A nanobody against a FlgD Ig-like domain

The starting design is a 120-residue nanobody that lies across the strands and neighbouring loops of a FlgD Ig-like domain-containing protein from a Gemmatimonadota bacterium. All structures and outcomes here come from prediction, and real binding may differ.

Target sequence: MREDDPPKGFKLEQNYPNPFNPETRIPFTLDESLFEDGEPPAVSIRIFNILTQYVASPVALRVPGGDRLPVLQMEYPAPGRYEAYWDGRDRNGNLVASGIYLVQMTVGGKKDFIKMFVTK

Starting nanobody: QVQLQESGGGLVQPGGSLRLSCAASGSIENIDIMGWYRQAPGKQREQVATITSTGVTFYADSVKGRFTISRDNAKNTVYLQMNSLKPEDTAVYYCNALQYIGGFFRPISWGQGTQVTVSS

Predicted starting complex, target first:
Amino acid sequence: MREDDPPKGFKLEQNYPNPFNPETRIPFTLDESLFEDGEPPAVSIRIFNILTQYVASPVALRVPGGDRLPVLQMEYPAPGRYEAYWDGRDRNGNLVASGIYLVQMTVGGKKDFIKMFVTK
Amino acid sequence: QVQLQESGGGLVQPGGSLRLSCAASGSIENIDIMGWYRQAPGKQREQVATITSTGVTFYADSVKGRFTISRDNAKNTVYLQMNSLKPEDTAVYYCNALQYIGGFFRPISWGQGTQVTVSS
């Protein structure tokens, strides 16, 4: 019986384009259940290389007070579908090498992930 | 606790071929990404080729067209077919894998690797 598994309340969706060069959008959804206690959920999205070293966080798009800031403990105002943006650069401003990158979304101690493919 | 065992290295003439193998054993659940890396004396370890559990591959520019990565998911084994070998390919070759456990990718400890030497 699998329909009774507790839902996370959010989902990280496949980035587009994928593969990409150099930039991509990373969609995700926040369900109404994350807002039931009246406190906005805090979202973190982190990008790692395949050696699990932190590379960057994508920036928020169209979030009041948070637009174009890294999605790190960012409070979202309402349920819905959102996108984050990554320009393909690490924290030093350098374009990353071609390869596989891991994206981890964290909300309230729960996690979701996708793989992204950078091609040049 | 995942153990990786590399094999198939050796001494080969320029233009020759070798096939490397790496088998994963132990707690092998949820191994998703496997790959080959190499380290020449005095250099940093570099990615050579990677492959996902669904067969998506990536190669370093220096080996494209000469090396082919493949995997056998039933055996949790990854292979590297190396053709048209050059002296610059001389290195210790390591495999690596990523497990997805607990909402995060976990790298596996590096093994001893297998020496590939290309010389006349």

Numbering runs sequentially along each chain rather than by an antibody scheme, and target residues are always marked as such. The interface is mostly hydrophobic. In CDR1, D32 forms a salt bridge with target K115, and I33 lies against target I50, I100 and K115. From CDR2, T52, V56 and F58 gather around target F117, with F58 also covering target G99 and I100. In CDR3, L98 meets target I50, Y100 and F105 share target F113, F105 also reaches target L102, and P107 touches target T52. Framework W110 rests on target L51.

With F105Y, the complex is predicted to be more tightly bound. The tyrosine meets target L102 and F113 just as the phenylalanine does. The ring is preserved and a hydroxyl added, but no new contact explains the gain. This becomes the working design.

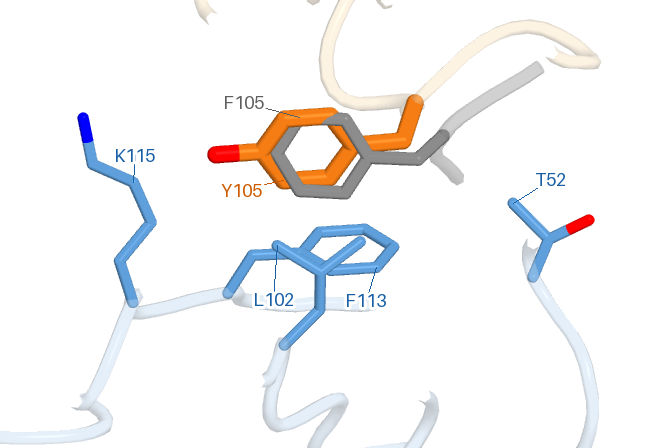
F105Y near target L102 and F113, with the old side chain gray, the new one orange and target residues blue. Throughout, dashed lines are the polar contacts of just the one model drawn; only those that persist from model to model count as bonds in the text.

D32E/Y100P appears detrimental to modelled binding. E32 keeps the salt bridge to target K115 but no longer nestles against it, and proline gives up the contact with target F113. Binder F104 moves from target K111 to target F48, L102 and Q104, while I33 loses target I50. Proline may be reshaping CDR3, though either mutation could be responsible.

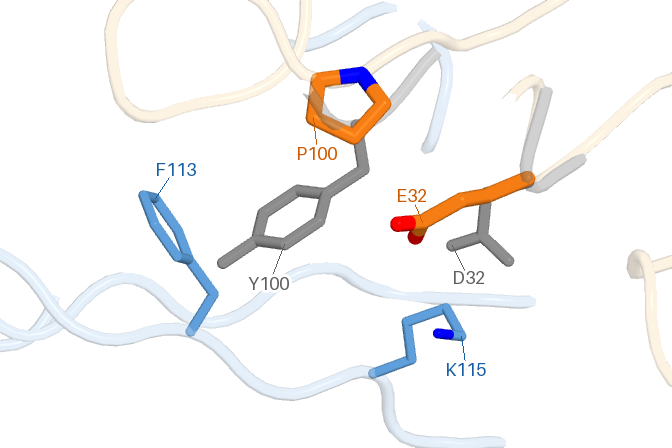
D32E/Y100P with target F113 and K115.

Under I33M/T50P/Y100N/G103Q, predicted binding is much worse, and the nanobody cannot be placed reliably. Beforehand, I33 and T50 both touch target I50, Y100 lies on target F113, and G103 grazes that same ring. Proline could disturb the strand leading into CDR2, and asparagine removes an aromatic surface, but the four effects cannot be separated.

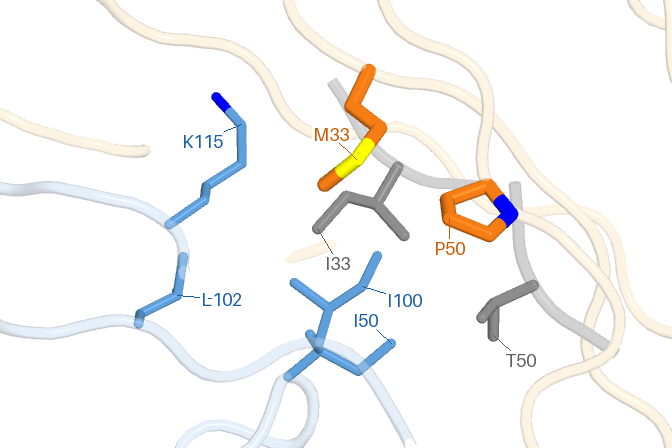
I33M and T50P with target I50, I100, L102 and K115.

With L98D, the modelled complex seems far more loosely bound, again with no dependable pose. L98 normally sits against target I50. A carboxylate there would probably have to shed water without finding a polar partner, a costly substitute for a hydrophobic contact.

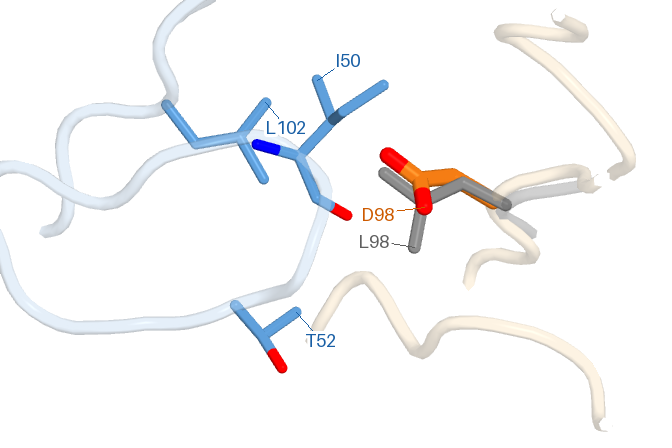
L98D, overlaid on the earlier design's pose, with target I50, T52 and L102.

Y100W/Y105F is expected to be detrimental to binding. Tryptophan keeps target F113 and adds target I114, and F105 retains both of the tyrosine's partners. However, L98 loses target I50 and F104 loses target K111. The larger ring may displace its neighbours, but this design also undoes the favourable F105Y, so tryptophan need not be the cause.

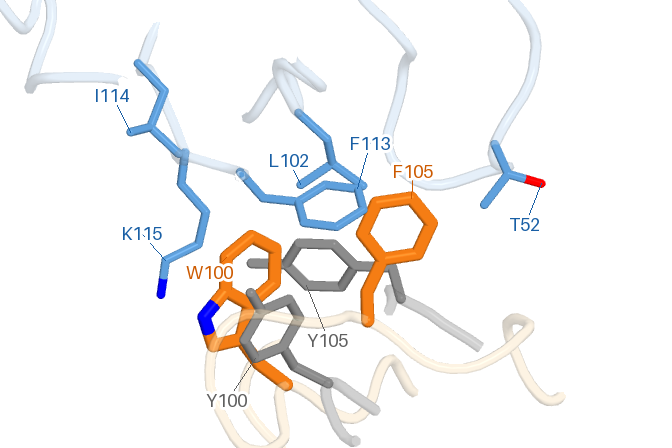
Y100W/Y105F with target L102, F113 and I114.

Under V56T/Y100S/F104H/Y105I, computed binding is worse. T56, S100 and H104 keep their predecessors' partners, target F117, F113 and K111 respectively. I105 holds target L102 but no longer reaches target F113. Removing the rings at both 100 and 105 plausibly leaves that phenylalanine poorly covered, although no single mutation can be blamed.

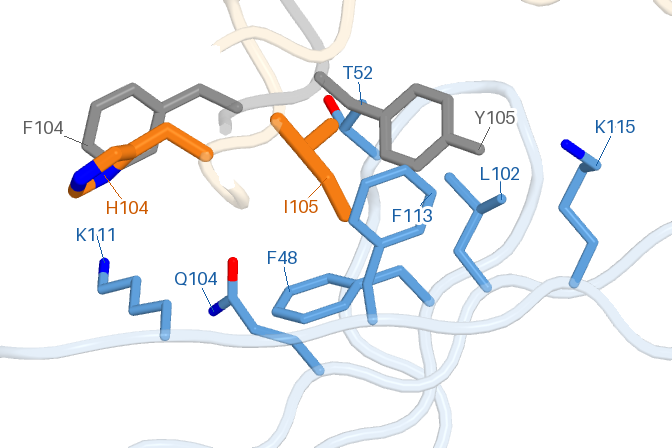
F104H and Y105I with target L102, K111 and F113.

With N30G/Y100F/R106G/P107G, the predicted complex seems about as tightly bound as before. Positions 30 and 107 have no lasting target contact with either side chain, and 106 only brushes target T52 in both. F100 stays on target F113, suggesting that the hydroxyl there is dispensable. The working design still carries only F105Y.

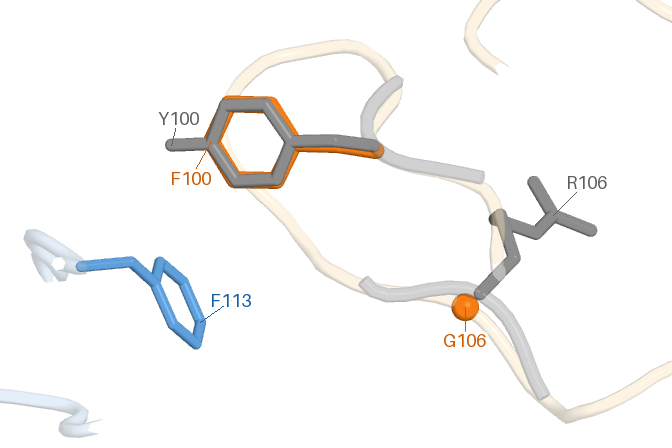
Y100F and R106G with target F113.

F58I/Y100F appears beneficial to predicted binding. F100 again keeps target F113. The smaller I58 gives up target I100 and F117 and settles against target S98 and G99. Around it, T50 gains target I100, I33 regains target K115, and framework Q47 makes a hydrogen bond to the backbone of target S98. Less bulk at 58 may let this side seat more closely, though the mutation is not tested alone. Both join the working design.

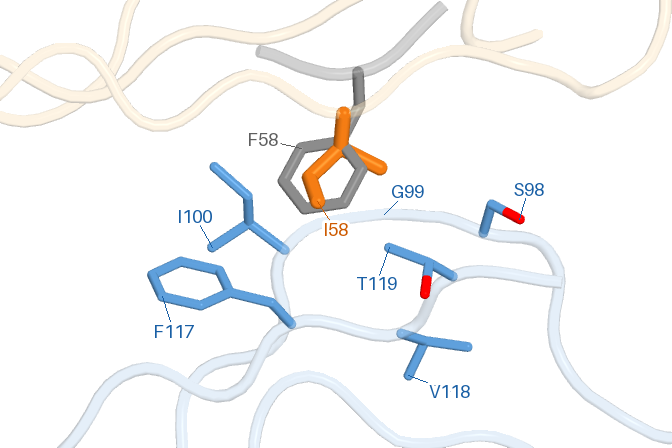
F58I with target S98, G99, I100 and F117.

Under T50L/Y105F, binding is predicted to be worse. L50 adds target I50 to the threonine's contact with target I100, and F105 keeps target L102 and F113, but binder T52 loses target K115. Leucine may crowd the site, yet removing the hydroxyl at 105 could equally account for the decline.

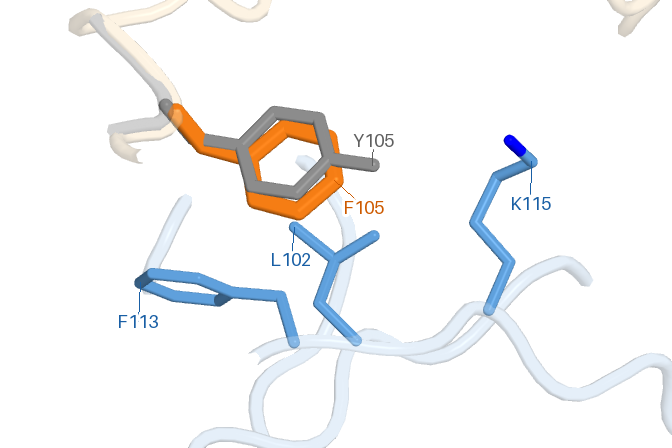
Y105F with target L102, F113 and K115.

With I33L, the modelled complex seems much more loosely bound. Leucine touches the same target I50, I100 and K115, but its surroundings shift. D32 no longer lies snugly against target K115, and I108 loses target I50 and L51. New contacts from I58 to target I100 and P107 to target T52, and a hydrogen bond from K64 to target T119, do not compensate. Since the two side chains are isomers, the position of the branch probably matters to how the nanobody seats.

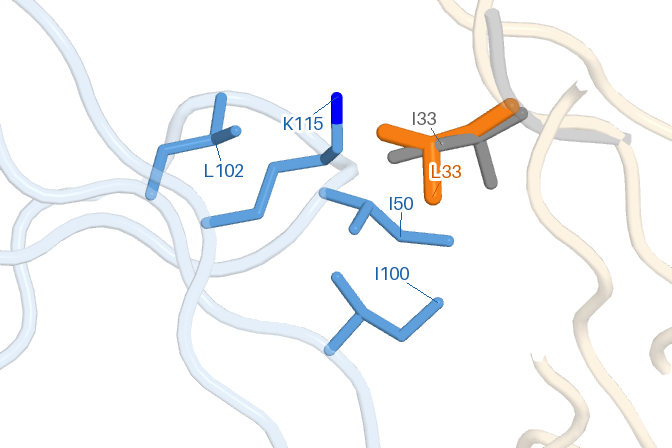
I33L with target I50, I100, L102 and K115.

Y59D appears inconsequential for computed binding. Either side chain only skims target S98, which probably explains why a charge is tolerated here. I108 loses target I50 at no evident cost. The mutation is not kept at this point.

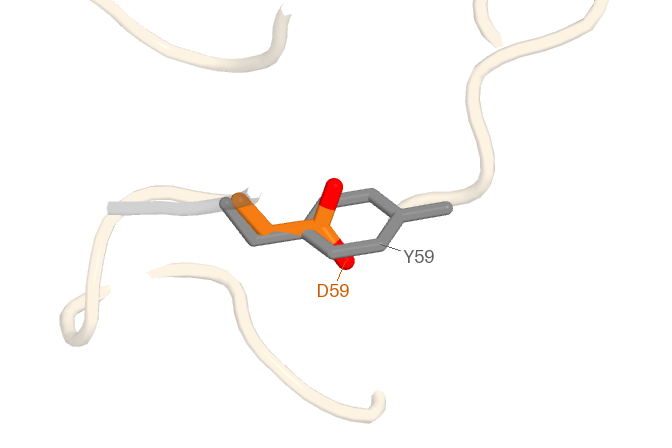
Y59D, with no target residue near enough to be drawn.

Under Y105L, predicted binding is far worse. Like isoleucine earlier, leucine keeps target L102 and loses target F113, and this time the mutation stands alone. F100 gains target K115, but I33 loses target I50, Y37 loses target L51 and binder T52 loses target K115. An aromatic ring seems necessary to span both partners and steady the wider interface.

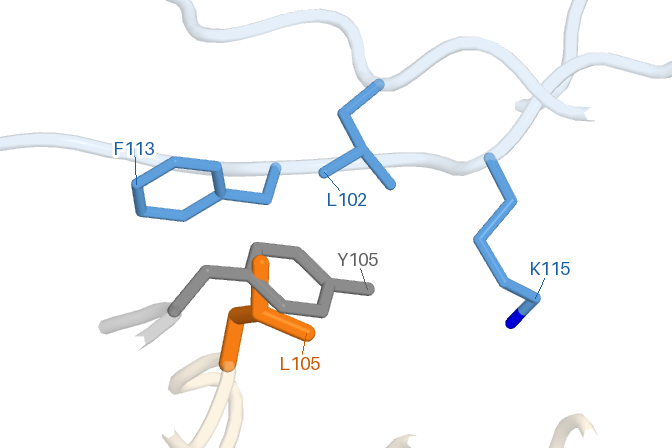
Y105L with target L102, F113 and K115.

With D32N/I58T, the complex is expected to be far more loosely bound, and no convincing pose emerges. Asparagine lacks the charge behind the salt bridge to target K115, while threonine offers less hydrophobic surface toward target S98 and G99. Either loss, or both, could be responsible.

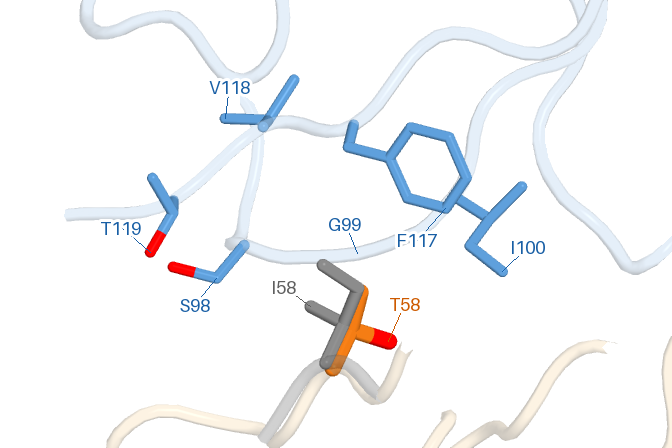
I58T with target S98, G99, I100 and F117.

F104D is predicted to be largely inconsequential for binding. Where the ring lay against target K111, aspartate forms a salt bridge with it and also touches target F113. L98 gains target L102, while I108 loses target I50 and L51. Lysine offers both a hydrocarbon stem and a charged tip, so this may be an even exchange. The working design is unchanged.

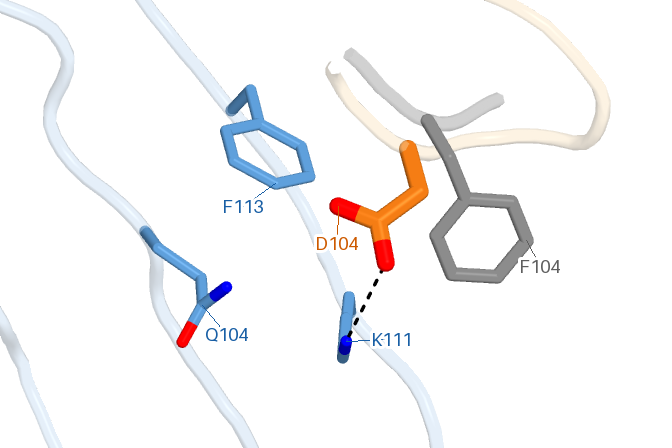
F104D with target Q104, K111 and F113.

Under G103Y, modelled binding is worse. Glycine grazes target F113, and the much larger tyrosine manages only glancing contact with target K111 and F113. Binder T52 loses target K115, and I108 loses target I50 and L51. The loop may need the flexibility or small size of glycine here.

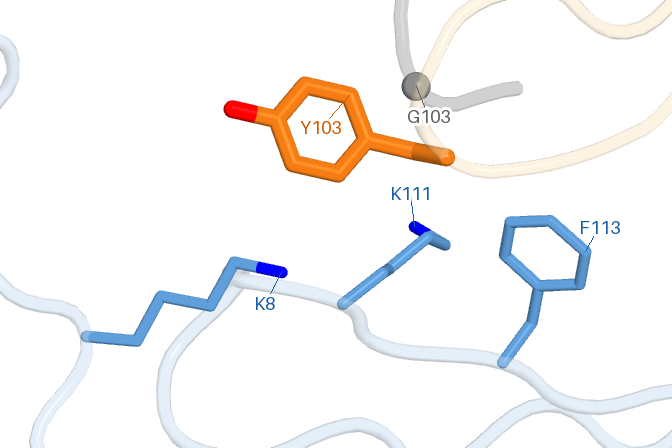
G103Y with target K8, K111 and F113.

With E29S/Y59D/F104D/R106G, the predicted complex seems more tightly bound. Position 29 stays clear of the target, D59 skims target S98 as the tyrosine did, and G106 now brushes target T52. D104 again bridges to target K111 and touches target F113. T50 gains target I50 as I108 loses it. Y59D and F104D were each neutral alone, so the gain presumably comes from the other two or from the combination, and the contacts do not settle which. All four enter the working design.

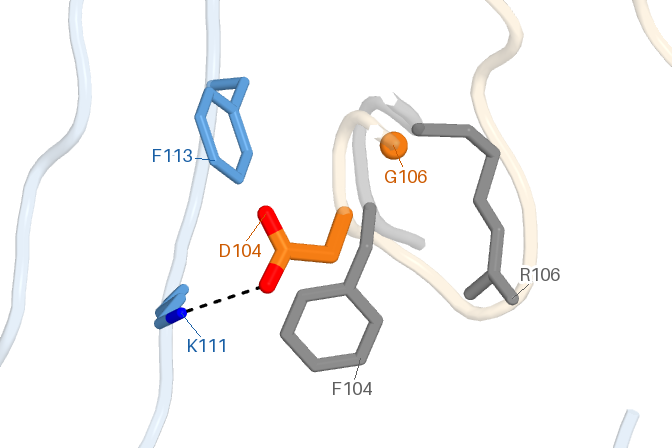
F104D and R106G with target K111 and F113.

L98D, made on this new background, appears severely detrimental to predicted binding. As before, replacing the leucine beside target I50 leaves no trustworthy pose. The repeat strengthens the inference that this hydrophobic spot cannot accommodate a negative charge.

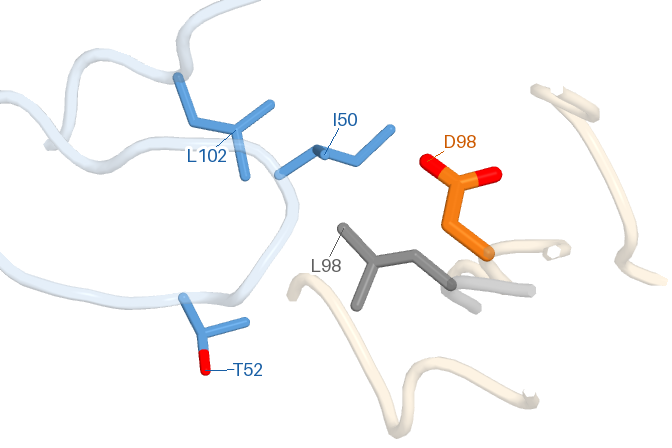
L98D with target I50, T52 and L102.

Under I58T/I108M, computed binding is much worse. I58 in the working design reaches target S98, G99 and F117, whereas threonine keeps only target G99. Methionine retains target L51 and adds target I50. Both designs containing I58T fare badly, which points toward the threonine, though each has a second mutation.

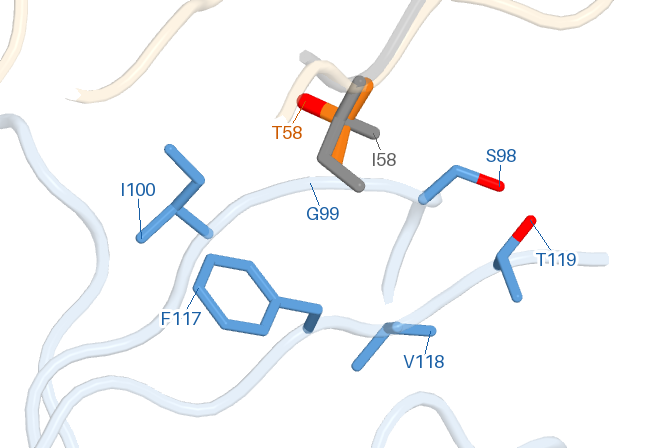
I58T with target S98, G99, I100 and F117.

The best design overall is therefore E29S/F58I/Y59D/Y100F/F104D/F105Y/R106G. It is predicted to bind far better than the starting nanobody, with a confidently modelled interface.

Final nanobody: QVQLQESGGGLVQPGGSLRLSCAASGSISNIDIMGWYRQAPGKQREQVATITSTGVTIDADSVKGRFTISRDNAKNTVYLQMNSLKPEDTAVYYCNALQFIGGDYGPISWGQGTQVTVSS

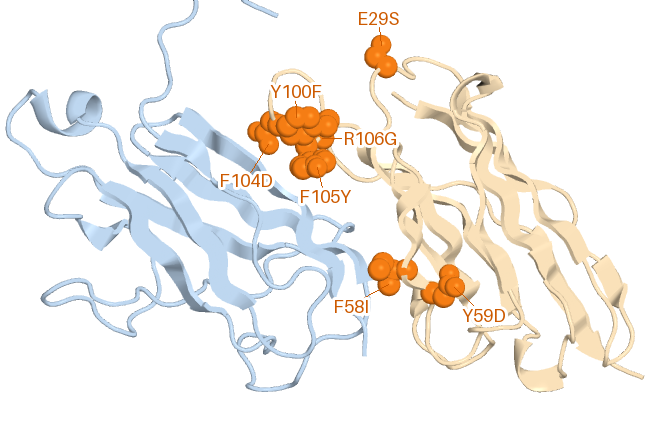
The final complex, with the target pale blue, the binder pale orange and side chains that differ from the start as orange spheres.

For this target, the predictions favour a closely fitted hydrophobic surface with acidic partners for two lysines. The patch around target I50, L51 and I100 is best served by isoleucine at binder position 33 and leucine at 98, supported by Y37, T50, I108 and W110. Target F113 favours aromatic rings at 100 and 105, with tyrosine preferred at 105, where it also covers target L102. Along target S98, G99 and F117, the favoured arrangement has I58 alongside binder T52 and V56, with Q47 bonding to the target backbone. D32 pairs with target K115 and D104 with target K111, although phenylalanine at 104 does about as well on its own.

The predictions argue against aspartate at 98, leucine at 33 or 105, and tyrosine in place of G103. With less certainty, they also disfavour threonine at 58, changes to D32, and proline at 50 or 100. Peripheral positions such as 29, 30, 59 and 106 appear to leave the most room for variation.